# Mutating a nanobody against a YCII-related protein

The surface this nanobody covered, on a YCII-related domain-containing protein from Micrococcaceae, combined a set of glycine-rich strands, neighboring helices and a proline-containing loop. Every structure and binding effect described here was computed, not measured.

Target sequence: MPQFMISVWHAPGIQQRPTGPYGSEEEMQAAFQAVGEFNEQLQAEGAWVFACGLDAPELASVVDGRREEPRVTQGPLAKSMESMGGFWIVEASGPEQAREIATRASRACGQRVELRPLQG

Starting nanobody: QVQLVESGGGMVQPGGSLRLSCAASGFIFSSSRISWVRRAPGKGPEWVSTINYLGDSTDYADSVKGRFTISRDNAKNTLYLQMNSLKPEDTALYYCAKIDGWIINPKIYWGQGTQVTVSS

Co-folded model of the target and the binder:
């Protein structure tokens, strides 16, 4: 069955806020509940593969091991740009079902999401 | 294993002060958003305050603004709540809470709580 990544992205600084991309604690808690219900729906449909949140991009590092002495620098690869905040990996019968799943994910978390097919 | 251990509670007169601590282990404390939540007798949980992973952005429930201060010491893996001008309605079991999964698959971890009693 084809697999797809559905990912959430944040502008710089968003993950540093106490309520993240939400305007209040109440909005954040409501979104967390909606996401929990969406995750249960995915599992009941057999579409769930994996899902994970990522730490803030300031905790990332760029590792370049193409040469004899590897280079490591702090921060995200694309500086001053949006960074991935987290993702779902889902199974869907094709692009149309995957888009329907991504629509539900976007509504549940209240954020834009990127839908991208996995190679296979 | 995520562990959160609250301490510093006790009995205090109205107008008094207490400082709560939450000792954290089993996860990377310096990359985690952490909150204080309280449960008064016969009531459900009430969010009190949240601090971002750097400690430079905080938020508070209206009922405690100006009286409570959240802080963290990432070198000691410890979260604090300084409670001033305590009122009888602040009587509750106080918990620190860690939210994992960052809006994608949120999971909440709780400590055992520390009791605060404000009375004559």
């Amino acid at each position: 069955m084809p697999q797809f990544m559905i990912s959430v992205w944040h502008a710089p600084g968003i993950q540093q806020r106490p309520t993240g991309p939400y305007g209040s604690e109440e909005e954040m808690q409501a979104a967390f509940q909606a996401v929990g219900e969406f995750n249960e729906q995915l599992q009941a449909e057999g579409a769930w593969v994996f899902a994970c949140g990522l730490d803030a991009p300031e905790l990332a590092s760029v590792v370049d091991g193409r040469r004899e002495e590897p280079r490591v620098t702090q921060g995200p690869l694309a500086k001053s740009m949006e960074s991935m905040g987290g993702f779902w990996i889902v199974e869907a019968s094709g692009p149309e079902q995957a888009r329907e799943i991504a629509t539900r994910a976007s509504r549940a978390c209240g954020q834009r999401v990127e839908l991208r097919p996995l190679q296979g | 294993q995520v562990q959160l251990v609250e301490s510093g509670g006790g009995m205090v007169q109205p107008g008094g002060s207490l400082r709560l601590s939450c000792a954290a282990s089993g996860f990377i404390f310096s990359s985690s958003r952490i909150s204080w939540v309280r449960r008064a007798p016969g009531k459900g949980p009430e969010w009190v305050s949240t601090i971002n992973y750097l400690g430079d952005s905080t938020d508070y429930a209206d009922s405690v603004k100006g009286r409570f201060t959240i802080s963290r010491d990432n070198a000691k893996n410890t979260l604090y709540l300084q409670m001033n001008s305590l009122k009888p309605e602040d009587t509750a079991l106080y918990y620190c809470a860690k939210i994992d999964g960052w809006i994608i698959n949120p999971k909440i971890y709780w400590g055992q709580g520390t009791q605060v009693t404000v009375s004559s």

Residues are numbered sequentially along each chain, not by an antibody scheme. Each mutant was made from, and compared with, the best design so far, called the reference.

## N105→F

Nanobody N105, in the CDR3 loop, hydrogen-bonded to target N39. Replacing it with phenylalanine was predicted to be unfavorable, and asparagine stayed. The mutant could not be placed reliably, so the loss of a polar partner for N39 was only a plausible cause.

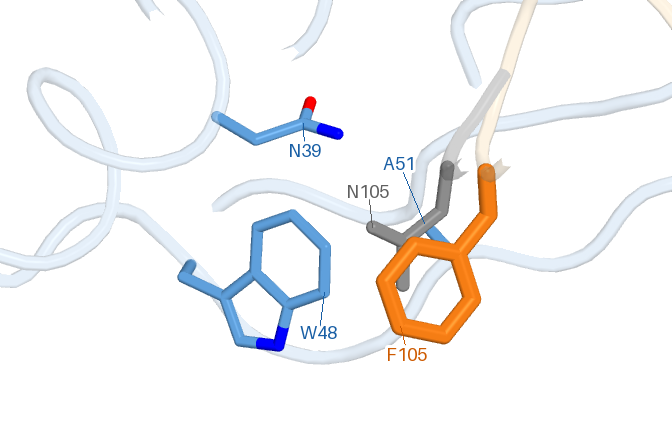
N105→F, with the old side chain gray, the new one orange, and target N39, W48 and A51 blue. The close-ups each come from a single predicted structure, whose polar contacts are dashed; the text goes by what most predictions agree on, which may be fewer bonds.

## I104→V and N105→G

Nanobody I104 lay against target strand residues including V8, C52 and W88, while its backbone and N105 both bonded to target N39. With valine and glycine in their places, predicted binding weakened, and the pair was dropped. No dependable structure emerged to show which mutation was responsible.

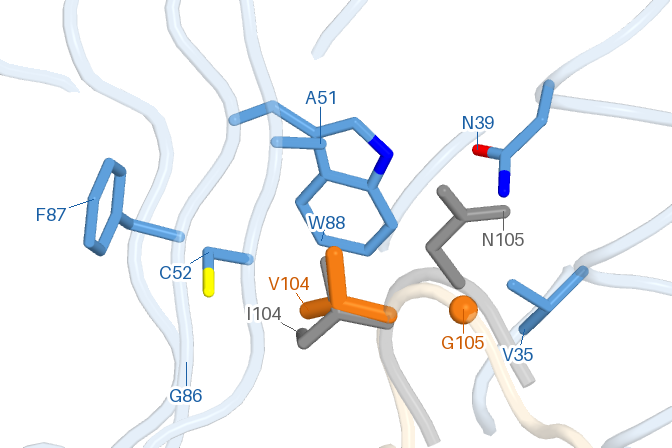
I104→V and N105→G beside target N39, C52 and W88.

## R33→H

In CDR1, nanobody R33 hydrogen-bonded to the backbone of target Q15, R17 and P18. With histidine there, modelled binding improved greatly over the reference, and this mutant took its place. H33 kept the bonds to Q15 and R17 and nestled against Q16, R17 and P18. A compact polar ring probably suited this stretch better than a long, flexible, charged arginine.

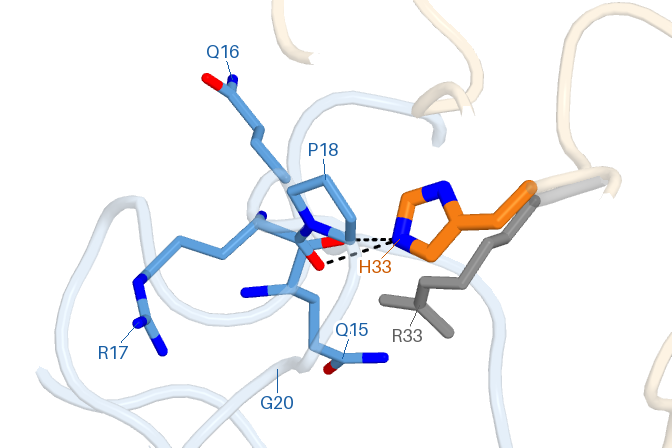
R33→H beside target Q15, Q16, R17 and P18.

## T50→I and N52→M

Nanobody T50 and N52, in CDR2, both touched target P18, and N52 bonded to the backbone of target Q16. Per the model, isoleucine and methionine probably lowered affinity sharply, and neither was kept. The pose was uncertain, although methionine's inability to replace the asparagine's hydrogen bond may have contributed.

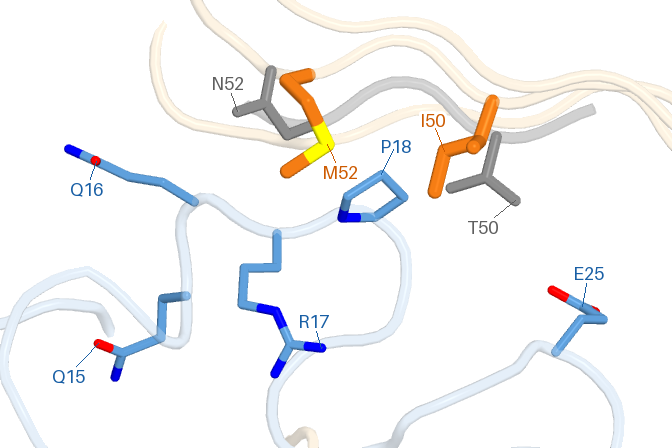
T50→I and N52→M beside target Q16, P18 and E25.

## S31→T and I103→M

Nanobody S31 hydrogen-bonded to target D55, and I103 rested against target Y22 and F32. Threonine and methionine were predicted to be strongly unfavorable, so the reference stood. T31 touched target L59 instead, and M103 left F32 for target V8, H10 and P21. Nanobody W102 lost its bond to H10, possibly through crowding, but neither mutation was tested alone.

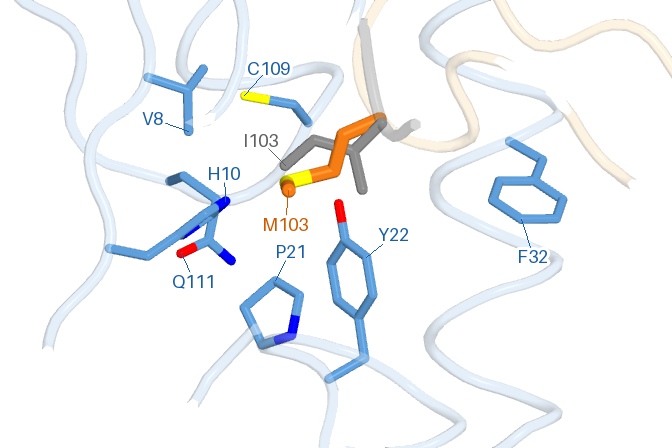
I103→M beside target H10, P21, Y22 and F32.

## W102→S and I104→Y

Nanobody W102 bonded to target H10 and spanned Q15, G20, P21, G53 and G85, while I104 sat on the target's strands. With serine and tyrosine, computed binding weakened greatly, and both were discarded. Y104 remained on the strands, but S102 made only a bond to the backbone of G53. Losing tryptophan's broad ring was one likely cost, and tyrosine's bulk may have been another.

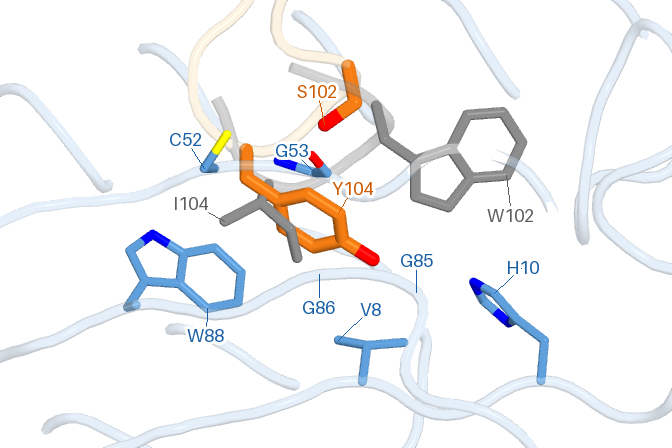
W102→S and I104→Y beside target H10, G53 and W88.

## I104→V

Nanobody I104, which touched target V8, C52, G86, F87 and W88, was next shortened to valine on its own. Predicted binding improved, making this the new reference. V104 kept the backbone bond to target N39 and touched A51, G86, F87 and W88. The smaller hydrophobic side chain perhaps let the loop settle more comfortably against the strands.

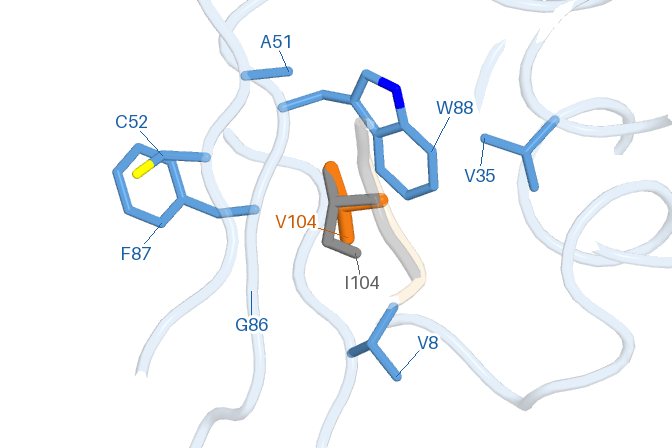
I104→V beside target A51, G86, F87 and W88.

## H33→S and L54→K

Nanobody H33 held the backbone of target Q15 and R17, whereas L54 only grazed target Q16. The model suggested that serine and lysine cut affinity steeply, and the reference was retained. S33 merely brushed Q16, K54 found no lasting partner, and nanobody N52 and Y53 lost their bonds to Q16. The missing histidine seemed the likelier cause, though it was not isolated.

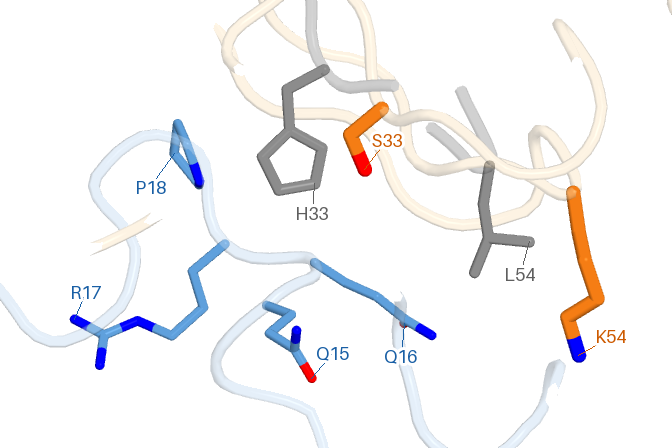
H33→S and L54→K beside target Q15, Q16 and R17.

## H33→L

Besides bonding to the target's backbone, nanobody H33 leaned on target Q16 and P18. Leucine here was computed to be highly unfavorable, so histidine remained. L33 hardly reached target Q15, R17 and P18, suggesting that similar bulk was no substitute for hydrogen bonding.

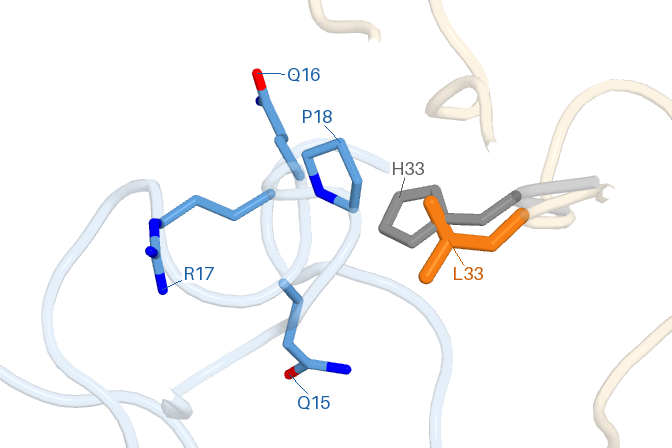
H33→L beside target Q15, R17 and P18.

## S31→H and I99→R

Nanobody S31 now only skimmed target D55 and L59, and I99 touched target F32. With histidine and arginine, predicted binding improved, and both entered the reference. H31 bonded to D55 and pressed on L59, while R99 lay along target M28 and F32. Longer reach may have helped at either position, but their contributions could not be separated.

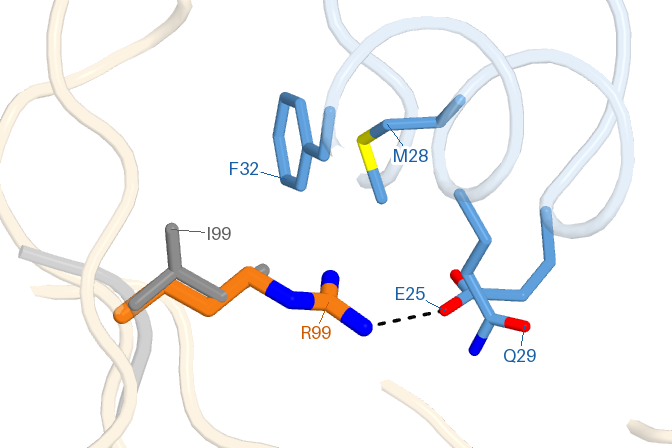
I99→R beside target E25, M28, Q29 and F32.

## H33→S and Y53→I

Nanobody H33 bonded to target Q15 and R17, while Y53 bonded to target Q16 and touched A56 and L59. With serine and isoleucine, modelled binding fell far below the reference, and the pair was set aside. S33 made no consistent contact and I53 retained only L59, so both smaller residues probably loosened the hold around Q16.

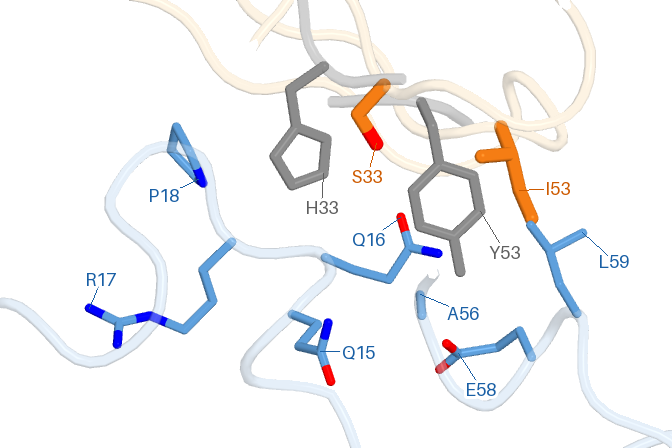
H33→S and Y53→I beside target Q16, A56 and L59.

## N105→G

Nanobody N105 bonded to target N39 and touched A51. Per the model, glycine probably lowered affinity, and it was not adopted. G105 made only glancing contact with target V35 and N39, and nanobody I103 slipped off target Y22 and F32. Like phenylalanine, glycine offered no side-chain hydrogen bond, which may also explain its earlier result alongside valine.

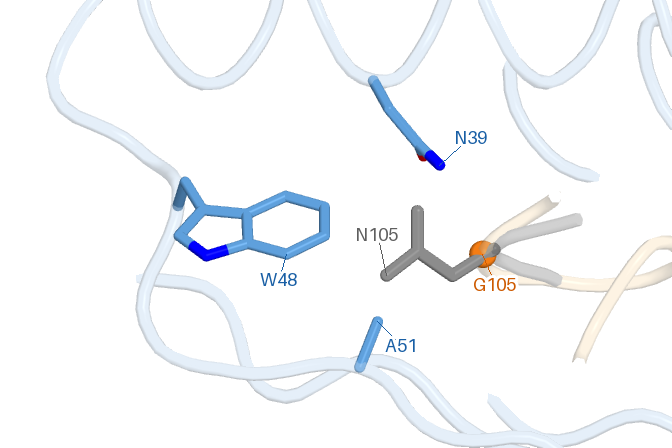
N105→G beside target N39, W48 and A51.

## Y53→F

Nanobody Y53 hydrogen-bonded to target Q16 and lay against Q16, A56 and L59. Removing its hydroxyl had essentially no predicted effect, and the reference kept tyrosine. F53 lost the bond but preserved the packing, suggesting that the hydroxyl added little.

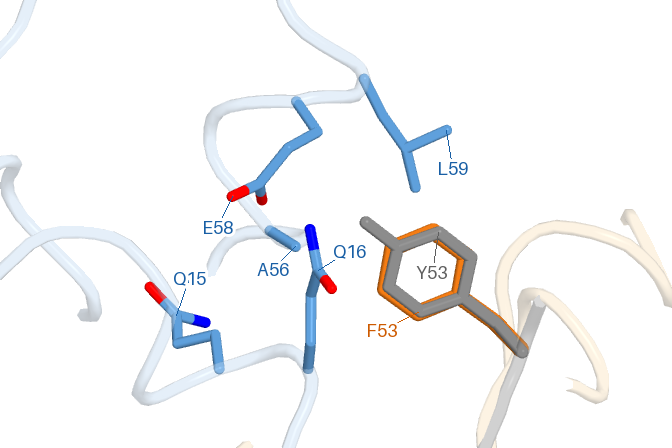
Y53→F beside target Q16, A56 and L59.

## T50→F

Nanobody T50 sat against target P18. With phenylalanine, computed binding weakened, so threonine stayed. F50 still touched P18, but nanobody H33 lost that proline and its bond to target R17, and H31 lost its bond to target D55. The large ring probably crowded CDR1 out of position.

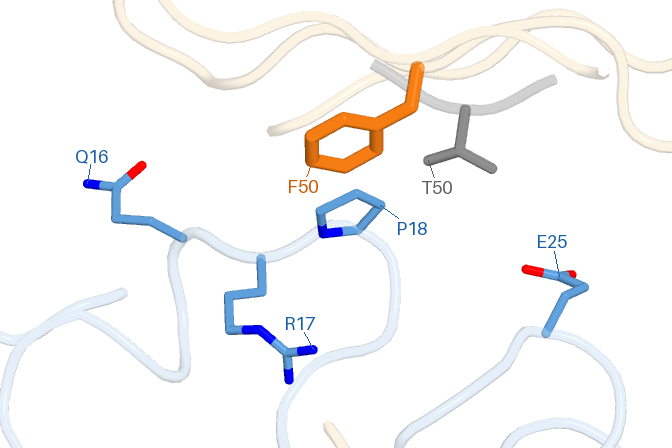
T50→F beside target Q16, R17 and P18.

## L54→S and D59→M

Nanobody L54 brushed target Q16, and D59 touched target P18. With serine and methionine, predicted binding stayed about level with the reference, which was not replaced. S54 had no stable contact, while M59 reached target P18 and T19. Both positions may have been tolerant, or opposing effects may have cancelled.

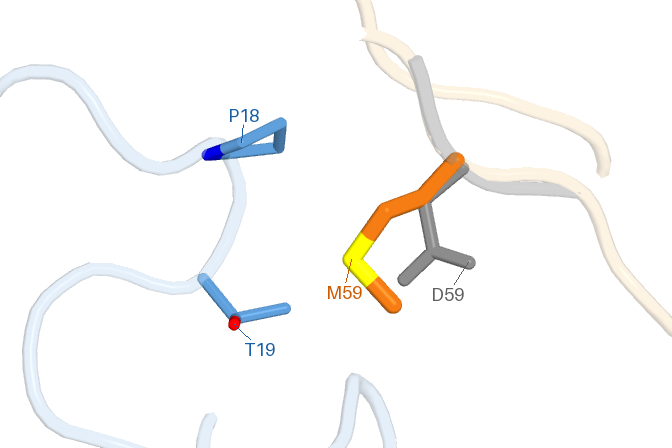
D59→M beside target P18 and T19.

## V104→Q

Nanobody V104 bonded through its backbone to target N39 and W88 and fitted against C52, G86 and W88. The model indicated that glutamine probably reduced affinity, and valine was retained. Q104 bonded to the backbone of target G53 instead, and nanobody W102 lost its bond to target H10. The longer, polar side chain seemingly shifted the loop.

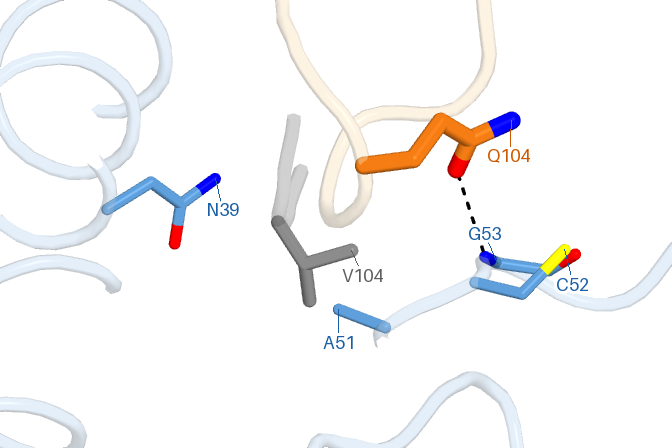
V104→Q beside target N39, C52 and G53, with the old nanobody laid onto the new pose.

## The final design: S31→H, R33→H, I99→R and I104→V

The best design carried these four mutations. Its predicted binding was far better than the start's, and its interface was modelled with confidence.

Final sequence: QVQLVESGGGMVQPGGSLRLSCAASGFIFSHSHISWVRRAPGKGPEWVSTINYLGDSTDYADSVKGRFTISRDNAKNTLYLQMNSLKPEDTALYYCAKRDGWIVNPKIYWGQGTQVTVSS

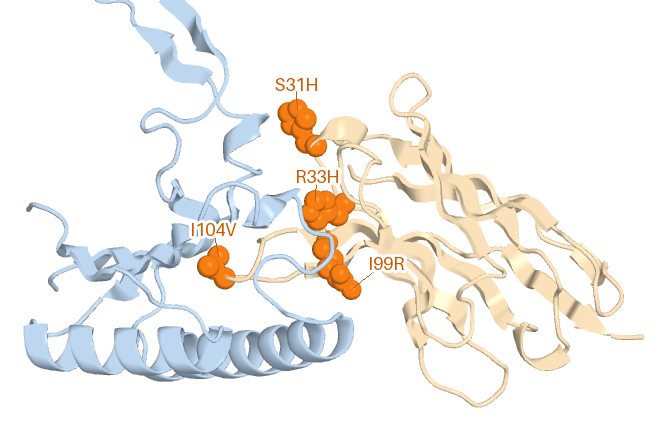
The whole final complex, with the target pale blue, the nanobody pale orange and side chains that differ from the start as orange spheres.

## What this target wants

Around target Q15 to P18, the predictions favored compact hydrogen-bonding side chains, above all histidine at nanobody position 33, with T50 and N52 alongside. Either tyrosine or phenylalanine served at 53. Nanobody H31 and R99, facing target D55 and F32 respectively, were favored as a pair.

Across the target's strands and adjoining helix, the preferred CDR3 offered a hydrophobic run of W102, I103 and a small valine at 104, followed by N105 to bond with target N39. Support for nanobody N52, W102 and I103 came only from double mutants.

The predictions argued against leucine, and probably serine, at nanobody position 33, a bulky ring at 50, a long polar side chain at 104, and giving up the hydrogen bond at 105.